# Reshaping an antibody against ribosomal protein S5

The starting design was an antibody Fv, a pair of heavy and light variable domains, modelled against 30S ribosomal protein S5 from Paracoccus. Nothing here was measured: the structures were predicted, and each sequence change was judged by how a model rated the resulting interface.

Target sequence (possibly one domain of the protein): MTGIPDFTISKLTVIDGQPNTRGNRLLASFNLNMPITAVTGCVLIEKAEGIVAAYGPTGKTPGGHKASANITDPVLARAVTRRAAVIYGAFTGREMSDE

Starting design: VH: QVQLVQSGAEVRKPGASVKVSCKASGDTLTNVIISWVRQAPGQGLEWMGGIFPVYEATNYAQAFQGRVTITANESTSTAYMELSSLRSEDTAIYYCARRTIKRLYFDYWGAGTLVTVSS VL: DIQMTQSPSTLSASIGDRVTITCRASEGVSDYLAWYQQKPGKAPKLLIYKADKLQSGAPSRFSGSGSGTDFTLTISSLQPDDFATYYCQQNYSPPLTFGGGTKLEIK

Structure prediction before any mutation:
Amino acid sequence: MTGIPDFTISKLTVIDGQPNTRGNRLLASFNLNMPITAVTGCVLIEKAEGIVAAYGPTGKTPGGHKASANITDPVLARAVTRRAAVIYGAFTGREMSDE
Amino acid sequence: QVQLVQSGAEVRKPGASVKVSCKASGDTLTNVIISWVRQAPGQGLEWMGGIFPVYEATNYAQAFQGRVTITANESTSTAYMELSSLRSEDTAIYYCARRTIKRLYFDYWGAGTLVTVSS
Amino acid sequence: DIQMTQSPSTLSASIGDRVTITCRASEGVSDYLAWYQQKPGKAPKLLIYKADKLQSGAPSRFSGSGSGTDFTLTISSLQPDDFATYYCQQNYSPPLTFGGGTKLEIK
């Protein structure tokens, strides 16, 4: 055990967006729930080479500056990505890779 | 051998709700998706949504968003579909169907549950 | 949503005939396409998966072909047990939509 907090994923919604100019596409959105925090609007992104990654939400402050929630621990980030990818793959029948 | 055993026929009035159960015998709900598909009299098949019970993750067809709730109890190998705000056009046979997370098709179907909505 | 259009909606045929049923997707679904057989009063039964793979226990006279948007189900020599309604279904992206069905009737 490397210190990964308990978490759940809820409300995963398949989006299956088109690739942007960098070749990344939005696969799904979801909520990340942990004992002391909940993060709504997380996303599962497919990068150009087929590798998927989960990210926290982005938005703007009232002053118009970028705001985001980031999963800074790489072990947690991989665990969230893997679980989001499993759920997404289950609903779409597609296998996804996080490496 | 897997069997999907559904609850019995239901009669409801418009505006009510109905909850149908689907028990998987002979296997667990690990690594499976349970989906609900309905068929109105003389009509085709309409996918309503599904659940991945291990994570309690759901996905609903837009036409049913806000009226359908799909749940599961992994310990009893049972999935449930609840449809609210019933209308006469909701009269149909409601099937549960399963697939594994690695397969792209429904290999086991329940026998169906007739839900009749009438005044 | 990916719309699945089947044709014909009804098909009359005689025992021994070669029968072809078509299914068109509004967007590409690769080979994520299944065919189901349904007899009156019964649940659908999987016949073909991944566009062209015959499900275990299905008669070898059934075959599927196609990829992308255009798919066919073929019965090489129609038997009495084959009179039923046939549905295609895409499994590429939710919602997992079905075609409108093809009712195969005895002539």
């Amino acid at each position: 055990m490397t210190g990964i907090p308990d978490f759940t994923i809820s409300k995963l919604t398949v989006i299956d967006g088109q690739p942007n100019t960098r070749g990344n596409r939005l696969l799904a959105s979801f909520n990340l729930n942990m004992p002391i925090t909940a993060v709504t609007g997380c996303v599962l992104i497919e990068k150009a080479e087929g590798i998927v990654a989960a990210y926290g939400p982005t938005g703007k402050t009232p002053g118009g500056h970028k705001a985001s929630a980031n999963i800074t621990d790489p072990v947690l980030a991989r665990a969230v990505t893997r679980r989001a990818a499993v759920i997404y793959g289950a609903f779409t029948g597609r296998e996804m890779s996080d490496e | 051998q897997v069997q999907l055993v559904q609850s019995g026929a239901e009669v409801r009035k418009p505006g009510a709700s109905v909850k149908v159960s689907c028990k998987a015998s002979g296997d667990t709900l690990t690594n499976v998706i349970i989906s609900w598909v309905r068929q109105a009299p003389g009509q085709g098949l309409e996918w309503m949504g599904g659940i991945f019970p291990v994570y309690e993750a759901t996905n609903y067809a837009q036409a049913f968003q806000g009226r359908v709730t799909i749940t599961a109890n992994e310990s009893t190998s049972t999935a449930y579909m609840e449809l609210s705000s019933l209308r006469s056009e909701d009269t149909a046979i409601y099937y549960c169907a399963r697939r594994t997370i690695k397969r792209l098709y429904f290999d086991y179907w329940g026998a169906g549950t007739l839900v009749t909505v009438s005044s | 949503d990916i719309q699945m259009t089947q044709s014909p909606s009804t098909l009359s045929a005689s025992i021994g005939d070669r029968v072809t049923i078509t299914c068109r997707a509004s967007e590409g679904v690769s080979d994520y396409l299944a065919w189901y057989q349904q007899k009156p009063g019964k649940a659908p039964k999987l016949l073909i998966y991944k566009a062209d793979k015959l499900q275990s226990g299905a008669p070898s006279r059934f075959s599927g072909s196609g990829s992308g948007t255009d798919f066919t189900l073929t019965i090489s020599s129609l038997q009495p047990d084959d009179f039923a309604t046939y549905y295609c279904q895409q499994n590429y992206s939710p919602p997992l939509t079905f075609g409108g069905g093809t009712k195969l009737e005895i002539k």

Residues are numbered sequentially along each chain, not by an antibody numbering scheme. Those labelled heavy or light belong to the binder.

The antibody sat mainly on a target helix carrying Ile87, Ala90 and Phe91. Heavy Ile33 in CDR-H1 and heavy Phe52, Tyr55, Ala57 and Asn59 in CDR-H2 covered this largely hydrophobic surface. From CDR-H3, heavy Arg99 hydrogen-bonded to the target backbone at Ala90 and Phe91, while heavy Ile101 and Leu104 lay against target Ala90 and Gly93, respectively. In CDR-L3, light Tyr92 and Ser93 made hydrogen bonds to target Arg94 and Asp16, and light Pro94 rested on target Val14, Phe91 and Thr92.

Each variant was built on, and compared with, the best design up to that point, called the parent sequence.

1. The first variant had arginine in place of heavy Tyr55, a CDR-H2 residue that leaned on the target's Arg83 and Ile87. It ranked lower than the parent sequence and was set aside. The model could not place the antibody with confidence, so there were no new contacts to read. In the starting arrangement, a long, positively charged side chain here would have been close to target Arg83, and repulsion is one possible explanation.

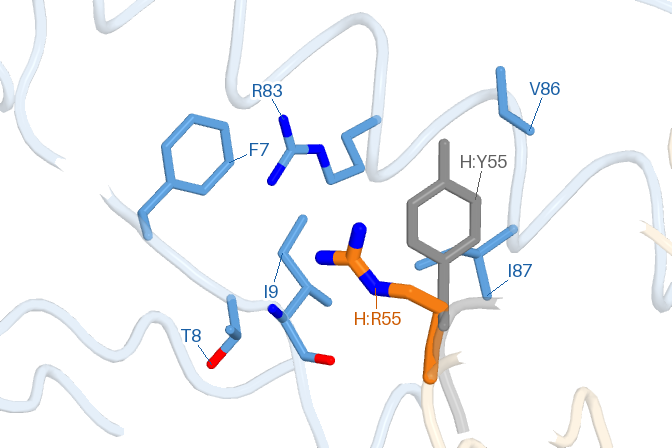
Arginine in place of heavy Tyr55 near target Ile9, Arg83 and Ile87, with the old side chain in gray, the new one in orange and target residues in blue. Here and below, any dashes link polar atoms that lie close in one sampled model; the discussion ignores those that don't recur across predictions.

2. In CDR-H3, tryptophan went in place of heavy Leu104, which lay against the target's Gly93. The replacement was predicted to be harmless but no help, and leucine stayed. Tryptophan touched the same glycine and gained no other partner. Glycine has no side chain to pack around, so a larger hydrophobic group probably had little more to bury.

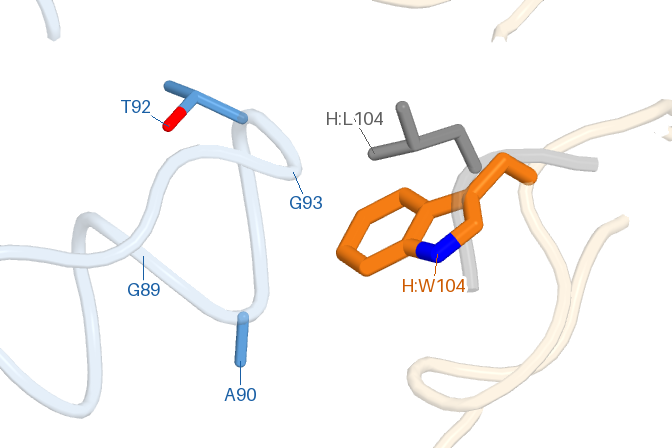
Tryptophan in place of heavy Leu104, with target Ala90, Thr92 and Gly93.

3. Heavy Phe52 spread its ring across the target helix, meeting Val86, Ile87, Ala90 and Phe91. With isoleucine in its place, the design ranked about level with the parent sequence, which was retained. Isoleucine gave up target Val86 but held the other contacts. This suggested that the patch could be covered by an aliphatic side chain as well as by an aromatic one.

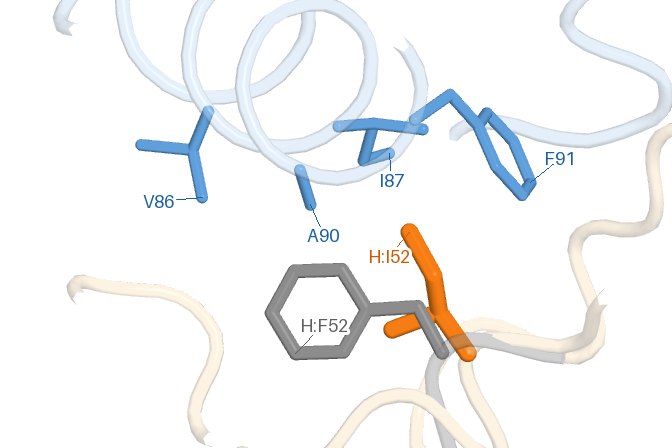
Isoleucine in place of heavy Phe52, facing target Val86, Ile87, Ala90 and Phe91.

4. This variant combined valine in place of heavy Thr58 with arginine in place of heavy Leu104. The threonine, in CDR-H2, only grazed target Leu12 and Phe91, and the leucine rested on target Gly93. Together the replacements were predicted to improve binding, and both entered the parent sequence. Heavy Arg104 kept the contact with Gly93 and added a hydrogen bond to its backbone, a natural way to engage a glycine. Heavy Val58 lay against target Thr13 and formed backbone-to-backbone hydrogen bonds with target Leu12 and Val14.

The surroundings shifted too. Heavy Tyr55 paired its backbone with that of target Lys11, heavy Ala57 reached target Leu12, and heavy Asn59 reached target Val14. In exchange, heavy Tyr55 left target Arg83, heavy Ala57 left target Ile87, and light Tyr92 lost its bond to target Arg94. CDR-H2 now ran alongside the target much as one beta strand pairs with another. Valine favors that extended shape, but neither replacement was tested alone, so the gain could not be assigned to either.

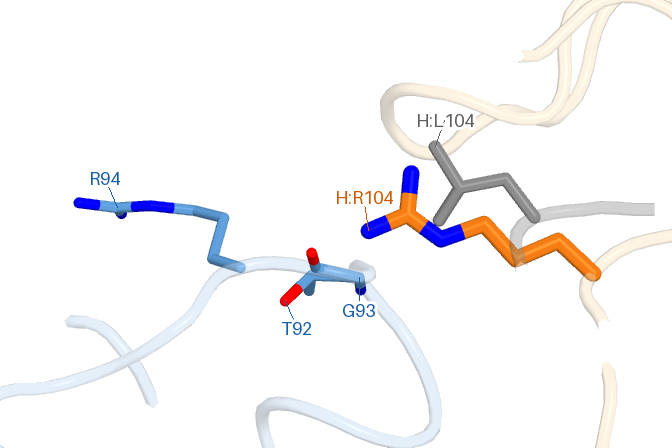
Arginine in place of heavy Leu104, beside target Thr92, Gly93 and Arg94.

5. Leucine was tried in place of heavy Ala57, whose methyl group sat against the target's Leu12 and Phe91. This was predicted to impair binding severely, and alanine was kept. No reliable bound arrangement emerged. Although the neighbors were hydrophobic, the space between them was probably too tight for leucine, which could have pushed the paired backbones apart.

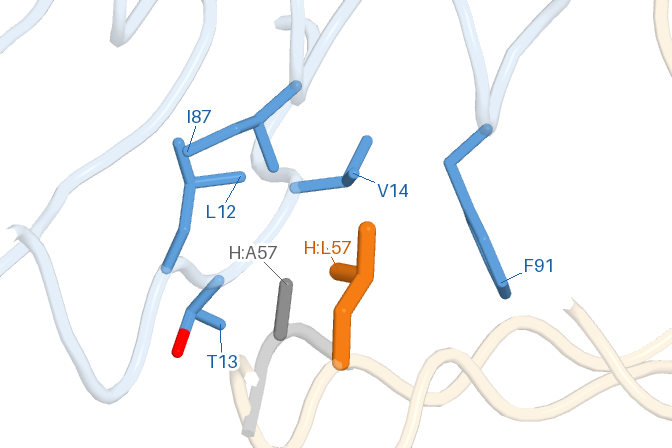
Leucine in place of heavy Ala57, among target Leu12, Val14, Ile87 and Phe91.

6. Phenylalanine in place of heavy Asn59 came together with lysine in place of heavy Arg99. The asparagine contacted target Val14 and Phe91, and the arginine donated a hydrogen bond to the backbone of target Ala90. The variant ranked far worse and was dropped. Its position on the target was uncertain, leaving the cause open. The ring may have crowded the site, or lysine may have failed to reproduce the reach and bonding geometry of arginine's guanidinium group.

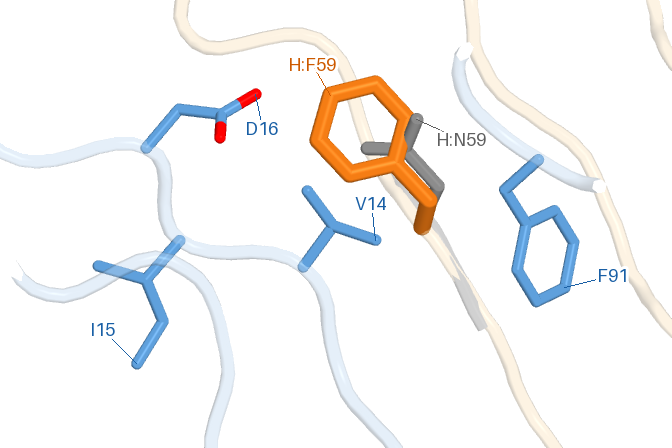
Phenylalanine in place of heavy Asn59, near target Val14, Asp16 and Phe91.

7. Next came methionine in place of heavy Phe52, which in the current parent sequence touched target Ala90 and Phe91. The replacement was predicted to strengthen binding and was carried forward. Methionine contacted target Ile87 and Phe91, trading away Ala90. Its flexible, unbranched chain may have followed the helix surface better than a rigid ring could. Isoleucine had brought no gain here, though it was tested before CDR-H2 shifted, so the comparison was imperfect.

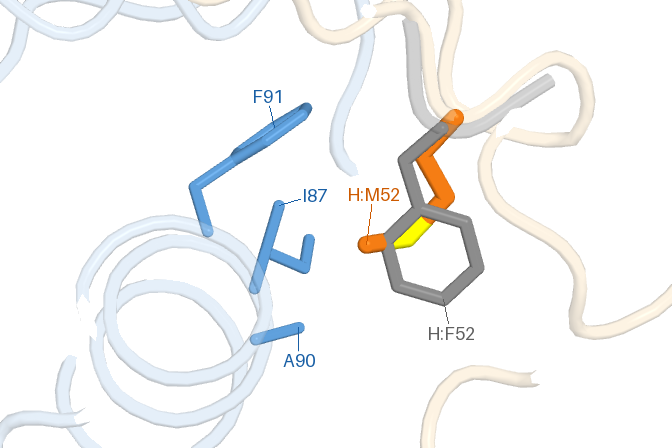
Methionine in place of heavy Phe52, with target Ile87, Ala90 and Phe91.

8. One variant carried lysine in place of heavy Tyr55 and leucine in place of light Tyr92. The heavy tyrosine bonded through its backbone to target Lys11 and leaned on target Ile87, while the light tyrosine only brushed target Thr92. Predicted binding was essentially unchanged, and neither replacement was adopted. Heavy Lys55 preserved the tyrosine's interactions, and light Leu92 skimmed target Thr92 and Gly93. Elsewhere, heavy Ile33 lost contact with target Ala90, and heavy Glu56 lost a salt bridge to target Lys11. A positive charge was thus tolerated at heavy position 55 in this setting, unlike the earlier arginine, perhaps because the loop had moved away from target Arg83.

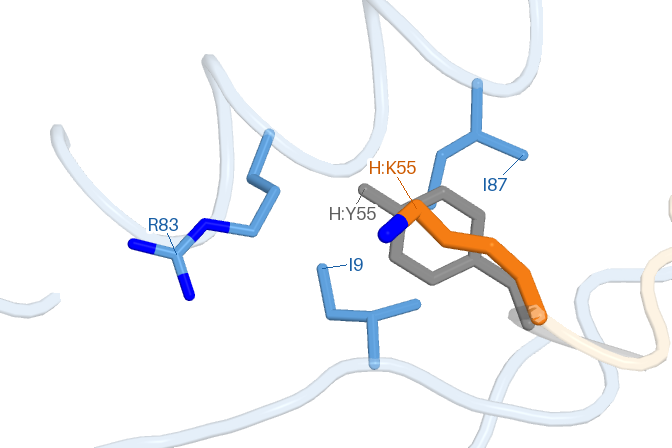
Lysine in place of heavy Tyr55, near target Ile9, Arg83 and Ile87.

9. Two neighbors changed together, with aspartate in place of heavy Glu56 and isoleucine in place of heavy Ala57. The glutamate lay along target Lys11 and formed a salt bridge with it, and the alanine nestled against target Leu12 and Phe91. The pair was predicted to be very harmful, so the parent sequence stood. The model found no dependable way to seat this antibody. Crowding at heavy position 57 would fit the earlier leucine result, although the shorter reach of aspartate may also have contributed.

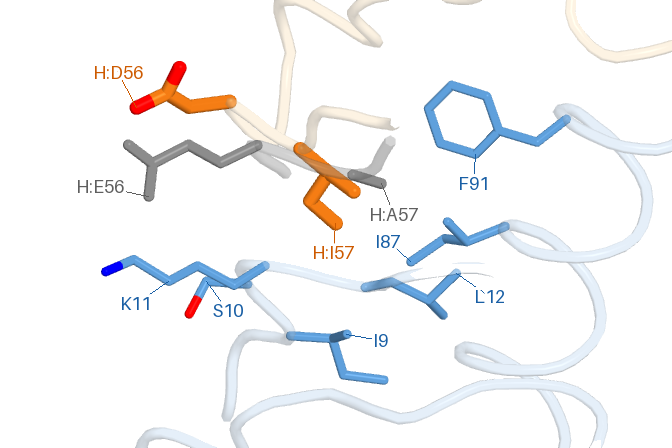
Aspartate in place of heavy Glu56 and isoleucine in place of heavy Ala57, with target Lys11, Leu12, Ile87 and Phe91.

10. In CDR-L3, alanine was put in place of light Ser93, which by now made only glancing contact with the target's Thr92. The ranking hardly moved, and serine remained. Alanine made the same faint contact. The serine's original hydrogen bond to target Asp16 was already absent from the parent sequence, so removing the hydroxyl probably cost little.

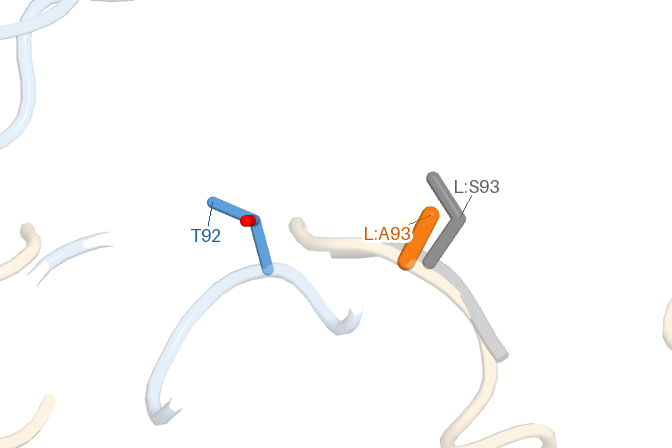
Alanine in place of light Ser93, next to target Thr92.

11. Asparagine took the place of heavy Tyr55, which still had its backbone bond to target Lys11 and its contact with target Ile87. This replacement was predicted to improve binding greatly, and it joined the parent sequence. Asparagine kept the backbone bond but no longer touched Ile87, and the salt bridge from heavy Glu56 to target Lys11 disappeared. These contacts did not explain the gain. One possibility is that asparagine, which readily adopts the backbone angles of tight turns, suited the bend of CDR-H2 better than tyrosine, lysine or arginine.

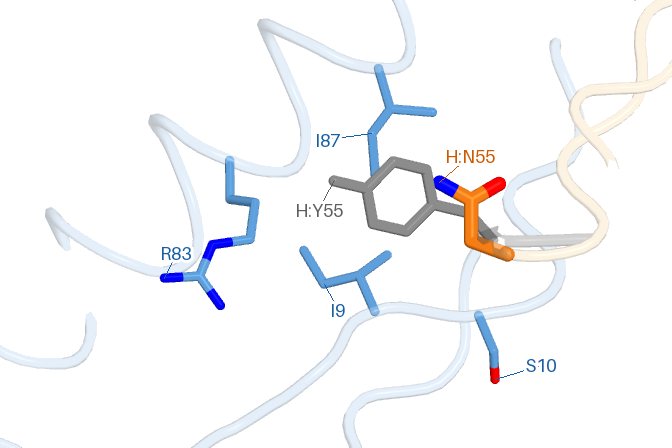
Asparagine in place of heavy Tyr55, with target Ile9, Ser10, Arg83 and Ile87.

12. Serine in place of heavy Asn59 was paired with tryptophan in place of light Leu96. The asparagine sat against target Val14 and Phe91, whereas the leucine, in CDR-L3, had no consistent contact with the target. The variant ranked neither better nor worse to any real degree and was not kept. Heavy Ser59 touched the same residues as before, and light Trp96 reached target Phe91. Either both replacements mattered little, or the added aromatic contact offset a cost of the smaller serine.

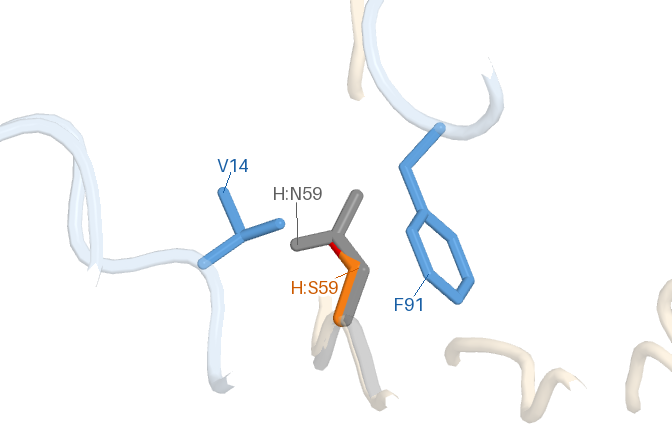
Serine in place of heavy Asn59, beside target Val14 and Phe91.

13. Heavy Gly50, at the base of CDR-H2, was only just in contact with the target's Phe91. Valine in its place was predicted to weaken binding sharply, and glycine was retained. The valine did press against Phe91, showing that more contact need not mean a better fit. Glycine probably left room for the target's ring, and a branched side chain may have intruded on that space or strained the antibody's own packing.

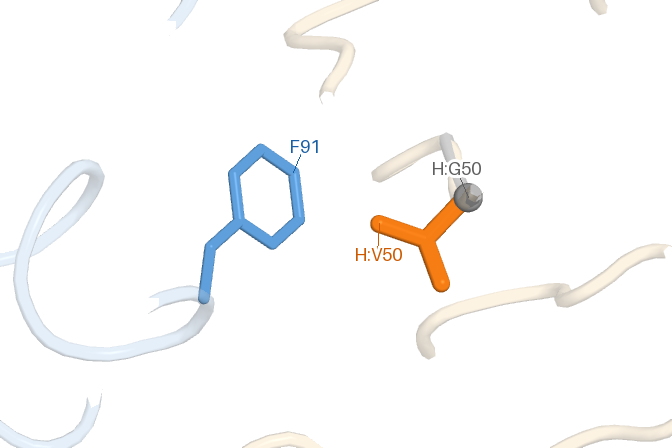
Valine in place of heavy Gly50, facing target Phe91.

14. Isoleucine was introduced in place of heavy Asn59, the neighbor of target Val14 and Phe91. It was predicted to be neutral, so the parent sequence did not change. Isoleucine met the same partners, and its more hydrophobic character brought no evident reward. Together with the serine variant, this suggested that the position accepted small or medium side chains of either polarity and did not depend on the asparagine amide.

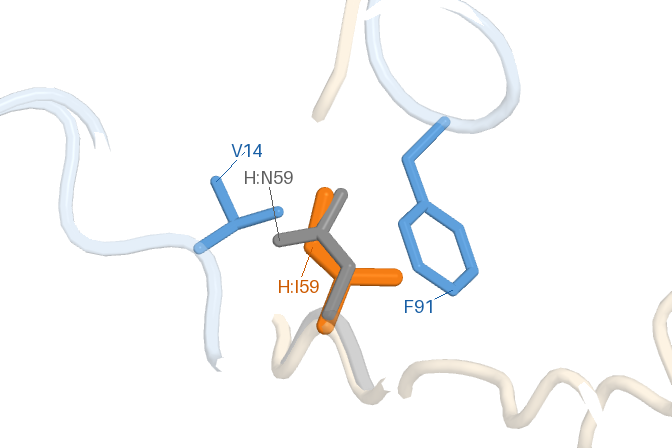
Isoleucine in place of heavy Asn59, with target Val14 and Phe91.

15. In CDR-H3, valine stood in place of heavy Ile101, by then only loosely touching the target's Ala90. The variant ranked about the same, and isoleucine stayed. Valine was just as peripheral, but heavy Arg104 lost both its hydrogen bond and its packing with target Gly93. That this carried no clear penalty hinted that the Gly93 interaction was not essential in this design.

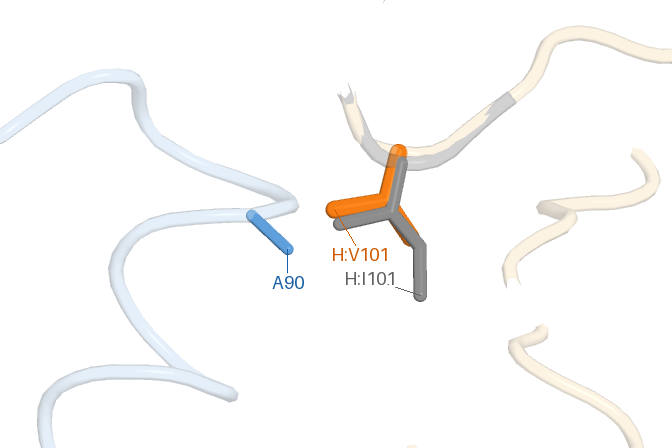
Valine in place of heavy Ile101, near target Ala90.

16. Tryptophan in place of light Leu96 was also tested on its own, at a position where the leucine made no lasting target contact. It left predicted binding much as it was and was not adopted. This time the ring only grazed target Phe91. Since it gave no benefit alone, it was unlikely to have hidden a large cost of heavy Ser59 in the earlier pair.

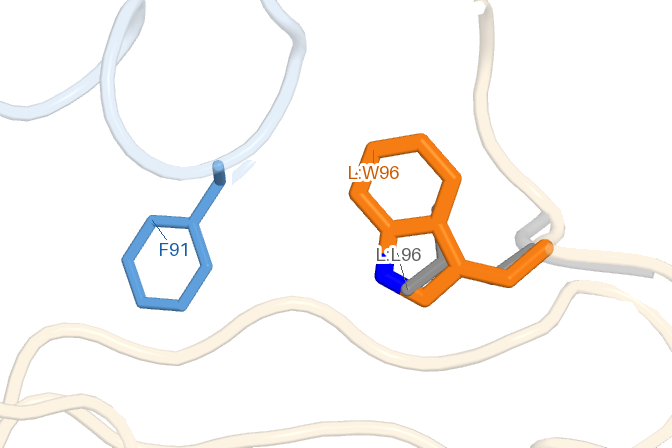
Tryptophan in place of light Leu96, near target Phe91.

The best design overall was variant 11, which ranked far higher than the start and had a confidently predicted interface. It carried methionine in place of heavy Phe52, asparagine in place of heavy Tyr55, valine in place of heavy Thr58 and arginine in place of heavy Leu104. The light chain was unchanged.

Final design: VH: QVQLVQSGAEVRKPGASVKVSCKASGDTLTNVIISWVRQAPGQGLEWMGGIMPVNEAVNYAQAFQGRVTITANESTSTAYMELSSLRSEDTAIYYCARRTIKRRYFDYWGAGTLVTVSS VL: DIQMTQSPSTLSASIGDRVTITCRASEGVSDYLAWYQQKPGKAPKLLIYKADKLQSGAPSRFSGSGSGTDFTLTISSLQPDDFATYYCQQNYSPPLTFGGGTKLEIK

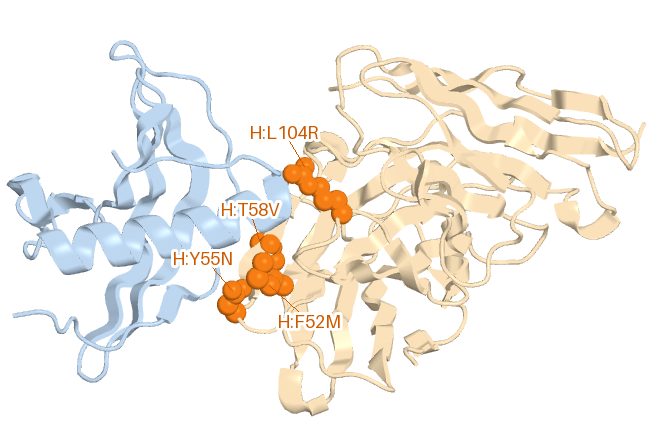
The whole final complex, with the target in pale blue, the binder in pale orange and the side chains that differ from the start as orange spheres.

The predictions favored a binder that covered the target's helix around Phe91 while pairing backbone to backbone with the stretch from Lys11 to Val14. Heavy CDR-H2 did most of both jobs. It fared best with a flexible, hydrophobic methionine at 52 against target Ile87 and Phe91, a compact asparagine at 55, and valine at 58 in the paired segment, though that valine was never tested alone. Heavy Ile33 added hydrophobic cover, and heavy Arg99 and Arg104 supplied hydrogen bonds to the target backbone at Ala90 and Gly93. Of the arginines, heavy Arg99 looked the safer one to preserve, although its only replacement came as part of a pair.

The predictions argued most strongly against extra bulk close to target Phe91, favoring glycine at heavy 50 and alanine at heavy 57. Heavy 59 tolerated asparagine, serine or isoleucine, while phenylalanine there remained suspect. The salt bridge to target Lys11 appeared dispensable, and the replacements tried at heavy 101 and in the light chain offered no predicted gain.